A minibinder for an RNA polymerase sigma-70 region 2 domain-containing protein

The surface covered by the binder was a mostly helical patch on an RNA polymerase sigma-70 region 2 domain-containing protein from Paenibacillaceae. Two stretches of the target chain came together there, presenting hydrophobic side chains bordered by polar and positively charged ones. The binder was a helical miniprotein of 93 residues. All structures and binding outcomes described here were predicted by computation, and none was measured in an experiment.

Target sequence: MSTKSKFLRKYEHTVYRMAMILLNDDKKAIEVCKRVLCQLWHDDEFCSMDERKQHNRMIWLVSCAS

Starting binder sequence: MTKEEAEALVKELLEKAKELAGKEISEEVIDEAAKKFTLEEAEAMMEVLREYRKEKAKQLSPEEKKTLEIIAQILLKAYFDNKRKAVEELAAQ

Computed backbone of the complex, before any changes:
């Protein structure tokens, strides 16, 4: 499994759920999720954050992308 | 809760978020603001926020956009914090 696939497997569900809670619209939530995951993938510090900080970072990015 | 009650809470949060938008915002500020809402309140307020965003389909000012982002962040945090607490309480039984 590629490094990118492991990353998506770990965070995709959580980010999607956050977007669905905010938007209640599957198509919009998928687009927000894609943007946020792309941002997190390029964030050099994200994977070194503890789980609480990662969760808060995901919430922040979803809120901004909505 | 009633839609009217949720609308009143969103109006109050909107004023708080406008104040916060003029400052540098930390995780601690978001965490403290989120603690004020129950799961039921966060869910009802999220629905009010969704309706507000639909009515504001046109472009928002940078200030309005930041205010809505802060509200969304607080409500998402409240939602997930309350869900985690509920799961933890069940696990402790």

In the starting model, the binder's fourth helix lay across target residues R17, M18, I21 and L22 on one side and H55, N56, I59, W60, S63 and C64 on the other. Its third helix reached the target around I21 to N24, and its second approached target R52. Each candidate was made from the best design so far, called the baseline, and compared with it.

The first candidate carried M46L, in the binder's third helix, where methionine had rested against target I21 and L22. The change was predicted to improve binding. Leucine kept only the I21 contact, while binder R50 picked up target L23 and gave up its hydrogen bond to the backbone of L22. Binder L76 also left target M18. These shifts did not clearly explain the gain, though leucine is less flexible than methionine and may have offered a more settled hydrophobic surface. M46L entered the baseline.

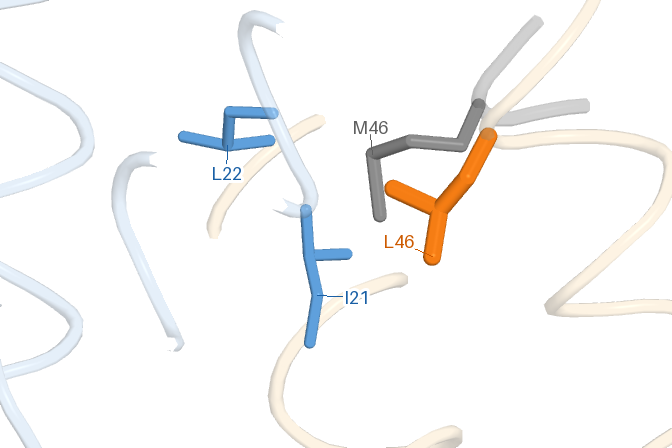
Binder change M46L beside target I21 and L22, with the old side chain in gray, the new one in orange and target residues in blue. Here and below, any dashes link polar atoms that lie close in one sampled model; the text goes by what most predictions agree on, which may be fewer bonds.

Next came I25V, which shortened a binder loop residue that had no consistent contact with the target. It was predicted to be harmless, with no advantage either. Valine also stayed clear of the target, although nearby binder E27 formed a hydrogen bond to target N56. A methyl group away from the interface apparently mattered little, and the baseline kept isoleucine.

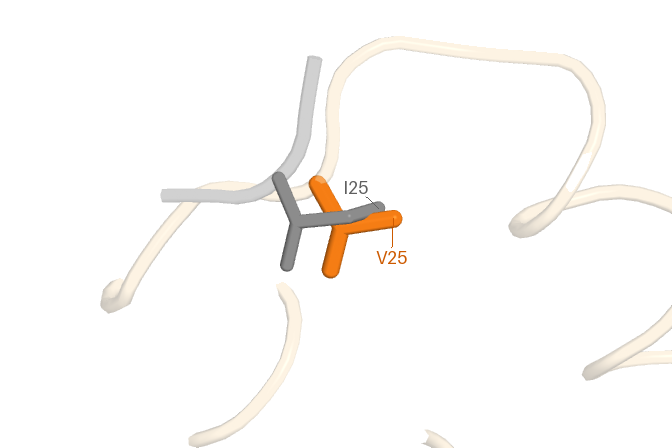
Binder change I25V, with no target residue near enough to be drawn.

Y79R replaced a tyrosine in the fourth helix that had leaned on target I21. The result was a large predicted loss. Arginine made no lasting contact, and target I21 also lost its contacts with binder L46 and R50. The aromatic ring had probably helped enclose I21, a job poorly suited to a flexible, charged side chain, and the positive charge of nearby target R17 may have made matters worse. Tyrosine stayed.

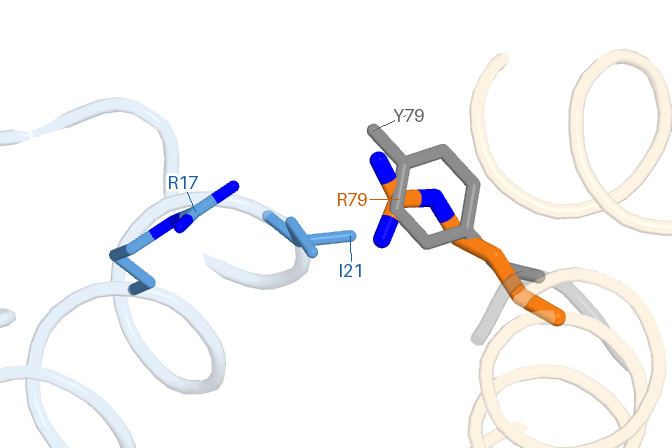
Binder change Y79R with target R17 and I21.

In the third helix, binder R50 donated a hydrogen bond to the backbone of target I21 and lay along L22, L23 and N24. The change R50K was predicted to impair binding. Lysine still touched L22 and L23, but the hydrogen bond and the N24 contact were gone. Since both residues are positive, charge alone seemed insufficient, and the reach and broad hydrogen-bonding tip of arginine were the likelier assets. The candidate was set aside.

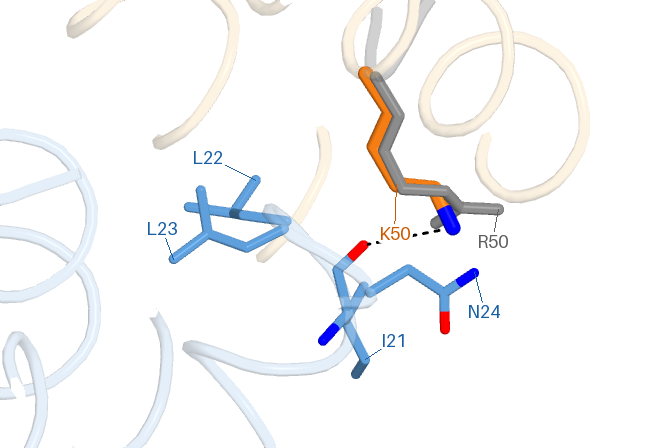
Binder change R50K with target I21, L22, L23 and N24.

R50L put a hydrophobic side chain in place of the same arginine, with its backbone hydrogen bond and its contacts along target L22 to N24. This was predicted to be harmful. Leucine touched L23 and N24, but its side chain could not donate a hydrogen bond, and a new one from binder R53 to the backbone of target S66 did not compensate. Both replacements had lost the bond to I21, which suggested that it was an important part of what R50 provided. Arginine remained.

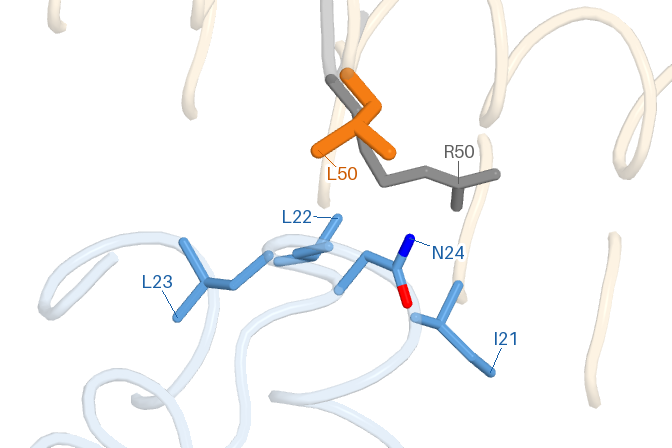
Binder change R50L with target I21, L22, L23 and N24.

The following candidate, L46Y, put an aromatic ring where the binder's leucine had touched target I21. A large predicted loss followed. The binder could no longer be placed on the target with confidence, so there were no reliable new contacts to read. With methionine and leucine both accommodated here, tyrosine was probably too bulky, or its hydroxyl too polar, for the space. The baseline retained L46.

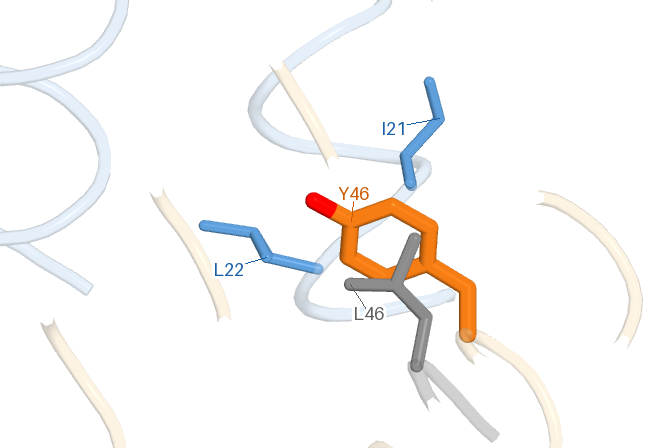
Binder change L46Y with target I21 and L22.

Binder L76 sat in the middle of the fourth helix's contact face, touching target I21, L22 and I59. Trimming it with L76A was predicted to impair binding severely, and the modelled arrangement of the two proteins became uncertain. Leucine had bridged both stretches of the target, and alanine likely left a hollow in the hydrophobic center of the interface. The change was dropped.

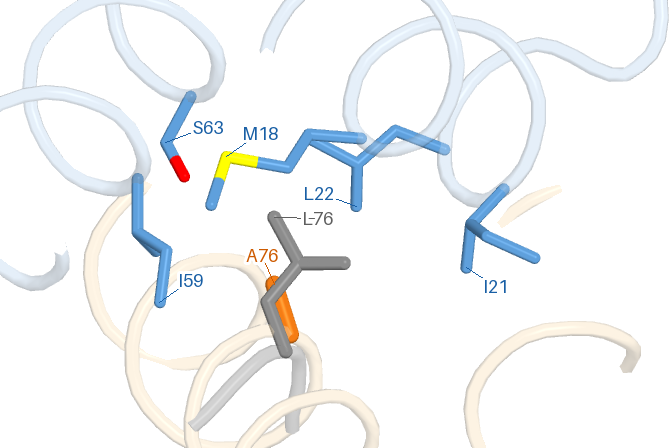
Binder change L76A with target M18, I21, L22, I59 and S63.

A turn earlier on that helix, A72P altered an alanine that fitted against target L22 and S63. The outcome was a predicted loss. Proline touched the same residues, so the contacts did not account for it. A plausible cause lay within the binder, since proline lacks the backbone hydrogen that helical bonding requires and tends to bend a helix. Alanine was kept.

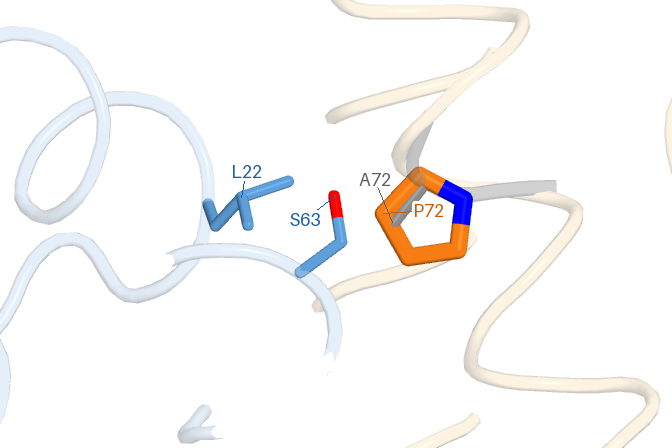
Binder change A72P with target L22 and S63.

One candidate combined E69D and L76F in the fourth helix. Binder E69 had touched target C64, and L76 had touched I21, L22 and I59. Together the changes were predicted to be very harmful, and no trustworthy model of the complex emerged. Phenylalanine may have crowded the leucine's site, but aspartate also favors a helix less than glutamate does. Neither change was tried alone, so the loss could not be assigned to one of them, and both were discarded.

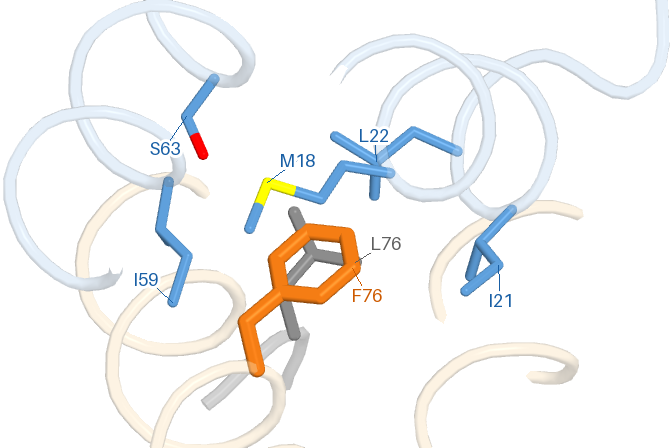
Binder change L76F, from the pair E69D and L76F, with target M18, I21, L22, I59 and S63.

Another pair, E27D and A33V, lay in the binder's second helix. In the baseline, E27 only grazed target K53 and N56, and A33 had no regular contact with the target. This candidate was predicted to improve binding. D27 settled against N56 and hydrogen-bonded to it, while V33 stayed off the target. Elsewhere, binder R53 formed a hydrogen bond to target S66 and E69 reached S63, though L46 left I21 and binder R84 came near the similarly charged target R52. The shorter acid may have held its polar contact more steadily, but an indirect effect of valine was also possible. Both changes were carried forward.

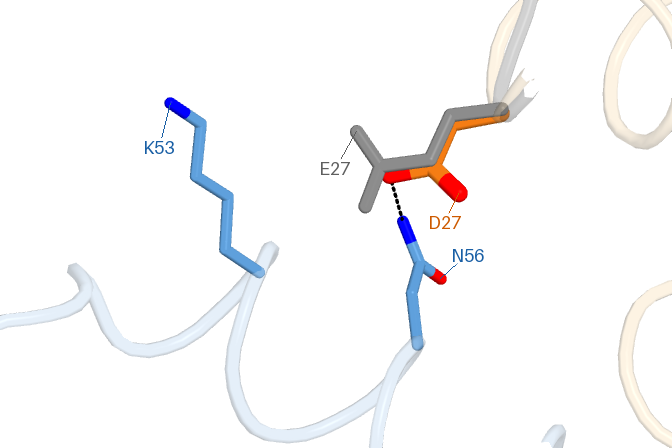
Binder change E27D, from the pair E27D and A33V, with target K53 and N56.

I25V was then tried on the new baseline, where the loop isoleucine still made no steady target contact. Predicted binding was essentially unchanged. Valine made none either, and although binder R84 moved away from target R52, no benefit showed. The position appeared indifferent to this small trim, and I25 stayed.

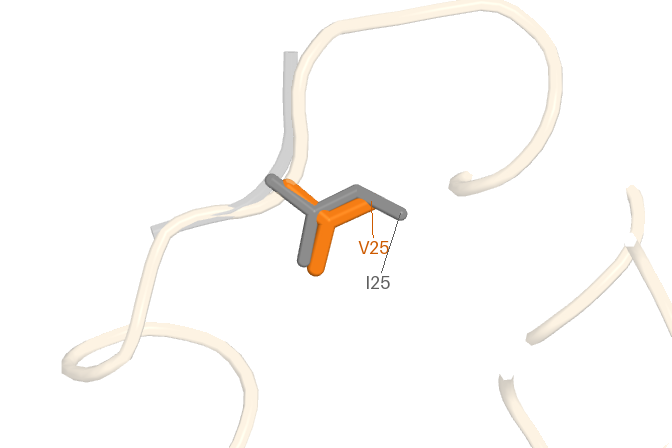
Binder change I25V on the updated baseline, with no target residue within drawing range.

L76I exchanged the leucine lying against target I21, L22 and I59 for its isomer. This was predicted to be harmful. Isoleucine kept L22 and I59 but traded I21 for M18. Binder A72 and Q73 lost their hold on target S63, and new contacts at the edge, including a salt bridge from binder E28 to target R52, did not make up the difference. Isoleucine branches closer to the backbone, so the site seemed to select for shape as well as size. Leucine was retained.

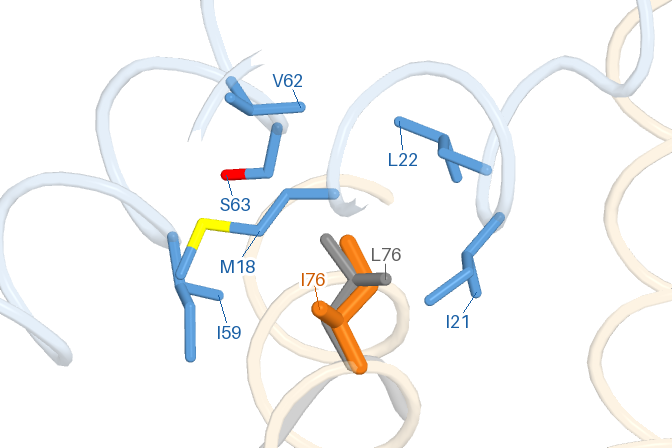
Binder change L76I with target M18, I21, L22, I59, V62 and S63.

Binder Q73, also on the fourth helix, lay against target W60 and shared a hydrogen bond with S63 that involved the backbone. Q73K brought a large predicted loss. Lysine preserved both interactions and added packing against S63, so the contacts offered little explanation. One possibility was that a longer, positively charged side chain was costly to tuck against a target already rich in basic residues. The baseline kept glutamine.

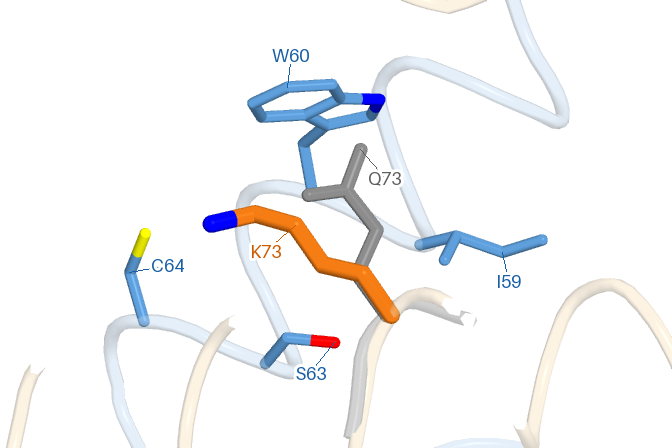
Binder change Q73K with target I59, W60, S63 and C64.

E69S shortened the binder glutamate that now touched target S63 and C64. The change was predicted to be harmless but brought no gain. Serine only brushed those residues, binder L46 regained target I21, and binder R53 lost its hydrogen bond to S66. Neither the glutamate's charge nor its packing seemed essential. The baseline was left as it was.

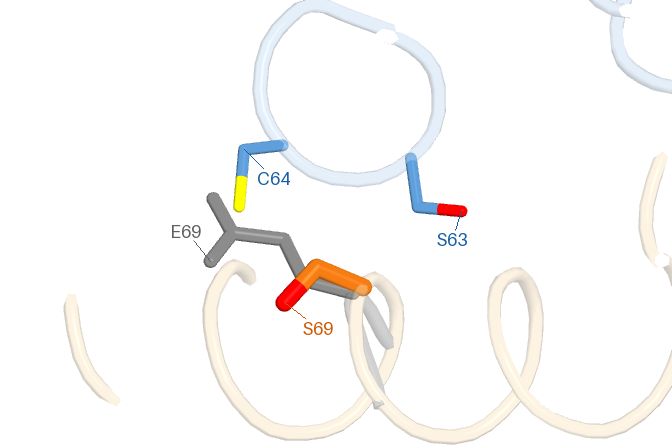
Binder change E69S with target S63 and C64.

E69L made that same neighbor of target S63 and C64 hydrophobic. It was predicted to impair binding sharply. Leucine kept both contacts and added W60, but S63 lost its packing with binder A72 and its hydrogen bond with Q73. Given that serine had been tolerated, the likely trouble was a branched, nonpolar group disturbing the fit of the helix, and an extra contact was no assurance of a better interface. E69 remained.

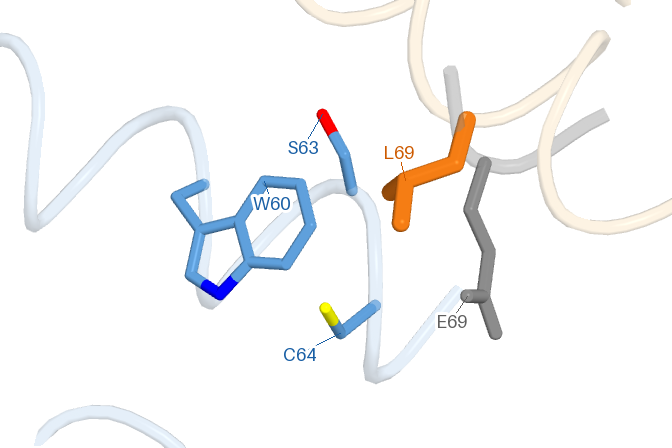
Binder change E69L with target W60, S63 and C64.

Q73N shortened the binder glutamine beside target W60 and S63 while keeping its amide. It registered as neither a predicted gain nor a predicted loss. Asparagine maintained the W60 contact and the hydrogen bond with S63. Set beside the lysine result, this suggested that a neutral amide of either length suited the position. The change was not adopted.

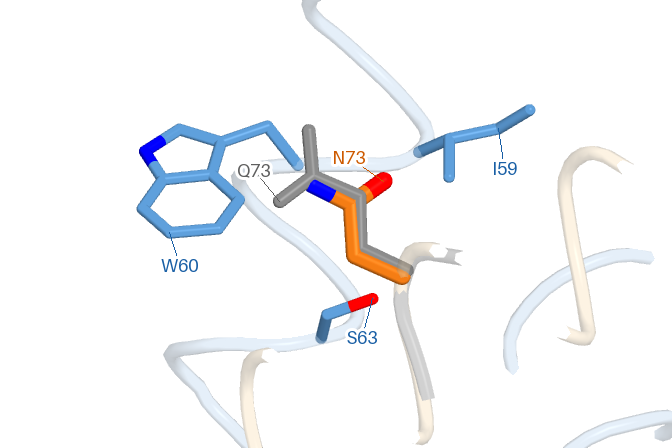
Binder change Q73N with target I59, W60 and S63.

Farther along the fourth helix, binder K83 held its positive charge close to that of target R17. Reversing it with K83E was predicted to be helpful. Glutamate formed a salt bridge with R17, and binder R84 no longer sat near target R52. Turning a repulsion into an attraction was the most likely source of the gain, and the change joined the baseline.

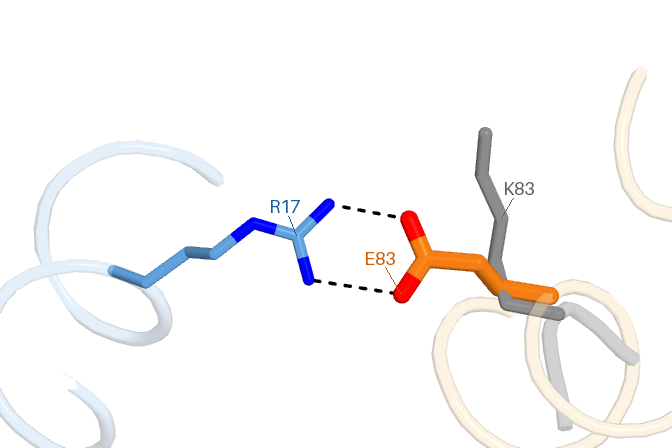
Binder change K83E with target R17.

That candidate was the best design overall. It carried E27D, A33V, M46L and K83E, had a confidently modelled interface, and showed a large predicted gain over the starting binder.

Final binder sequence: MTKEEAEALVKELLEKAKELAGKEISDEVIDEVAKKFTLEEAEAMLEVLREYRKEKAKQLSPEEKKTLEIIAQILLKAYFDNERKAVEELAAQ

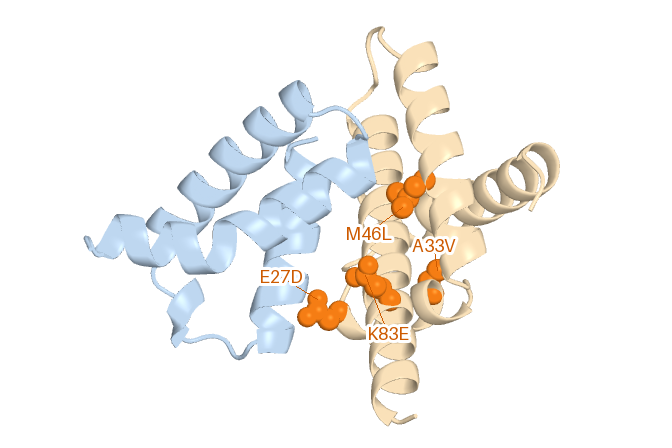
The whole final complex, with the target in pale blue, the binder in pale orange and the side chains that differ from the start as orange spheres.

The predictions favored a closely fitted hydrophobic center over target I21, L22 and I59. On the binder, that meant leucine at 76 rather than alanine or isoleucine, tyrosine at 79 rather than arginine, and leucine at 46, which touched L22 in the final model and could not be swapped for tyrosine. Alanine suited 72, where proline was best avoided. Binder F80 covered target R17, M18, I21 and H55, and K77 touched I59 and hydrogen-bonded to N56, though neither was varied.

Around that center, the predictions favored arginine at 50 to reach the target backbone, a neutral amide rather than lysine at 73, and glutamate or serine rather than leucine at 69. Acidic side chains suited the target's basic and polar rim: binder E83 paired with R17, the unaltered D31 paired with R52, and D27, tested only alongside V33, bonded to N56. The features to avoid were added positive charge near R17 or W60, a poorly shaped side chain in the center, and hydrophobic bulk that disturbed the helix's fit against S63.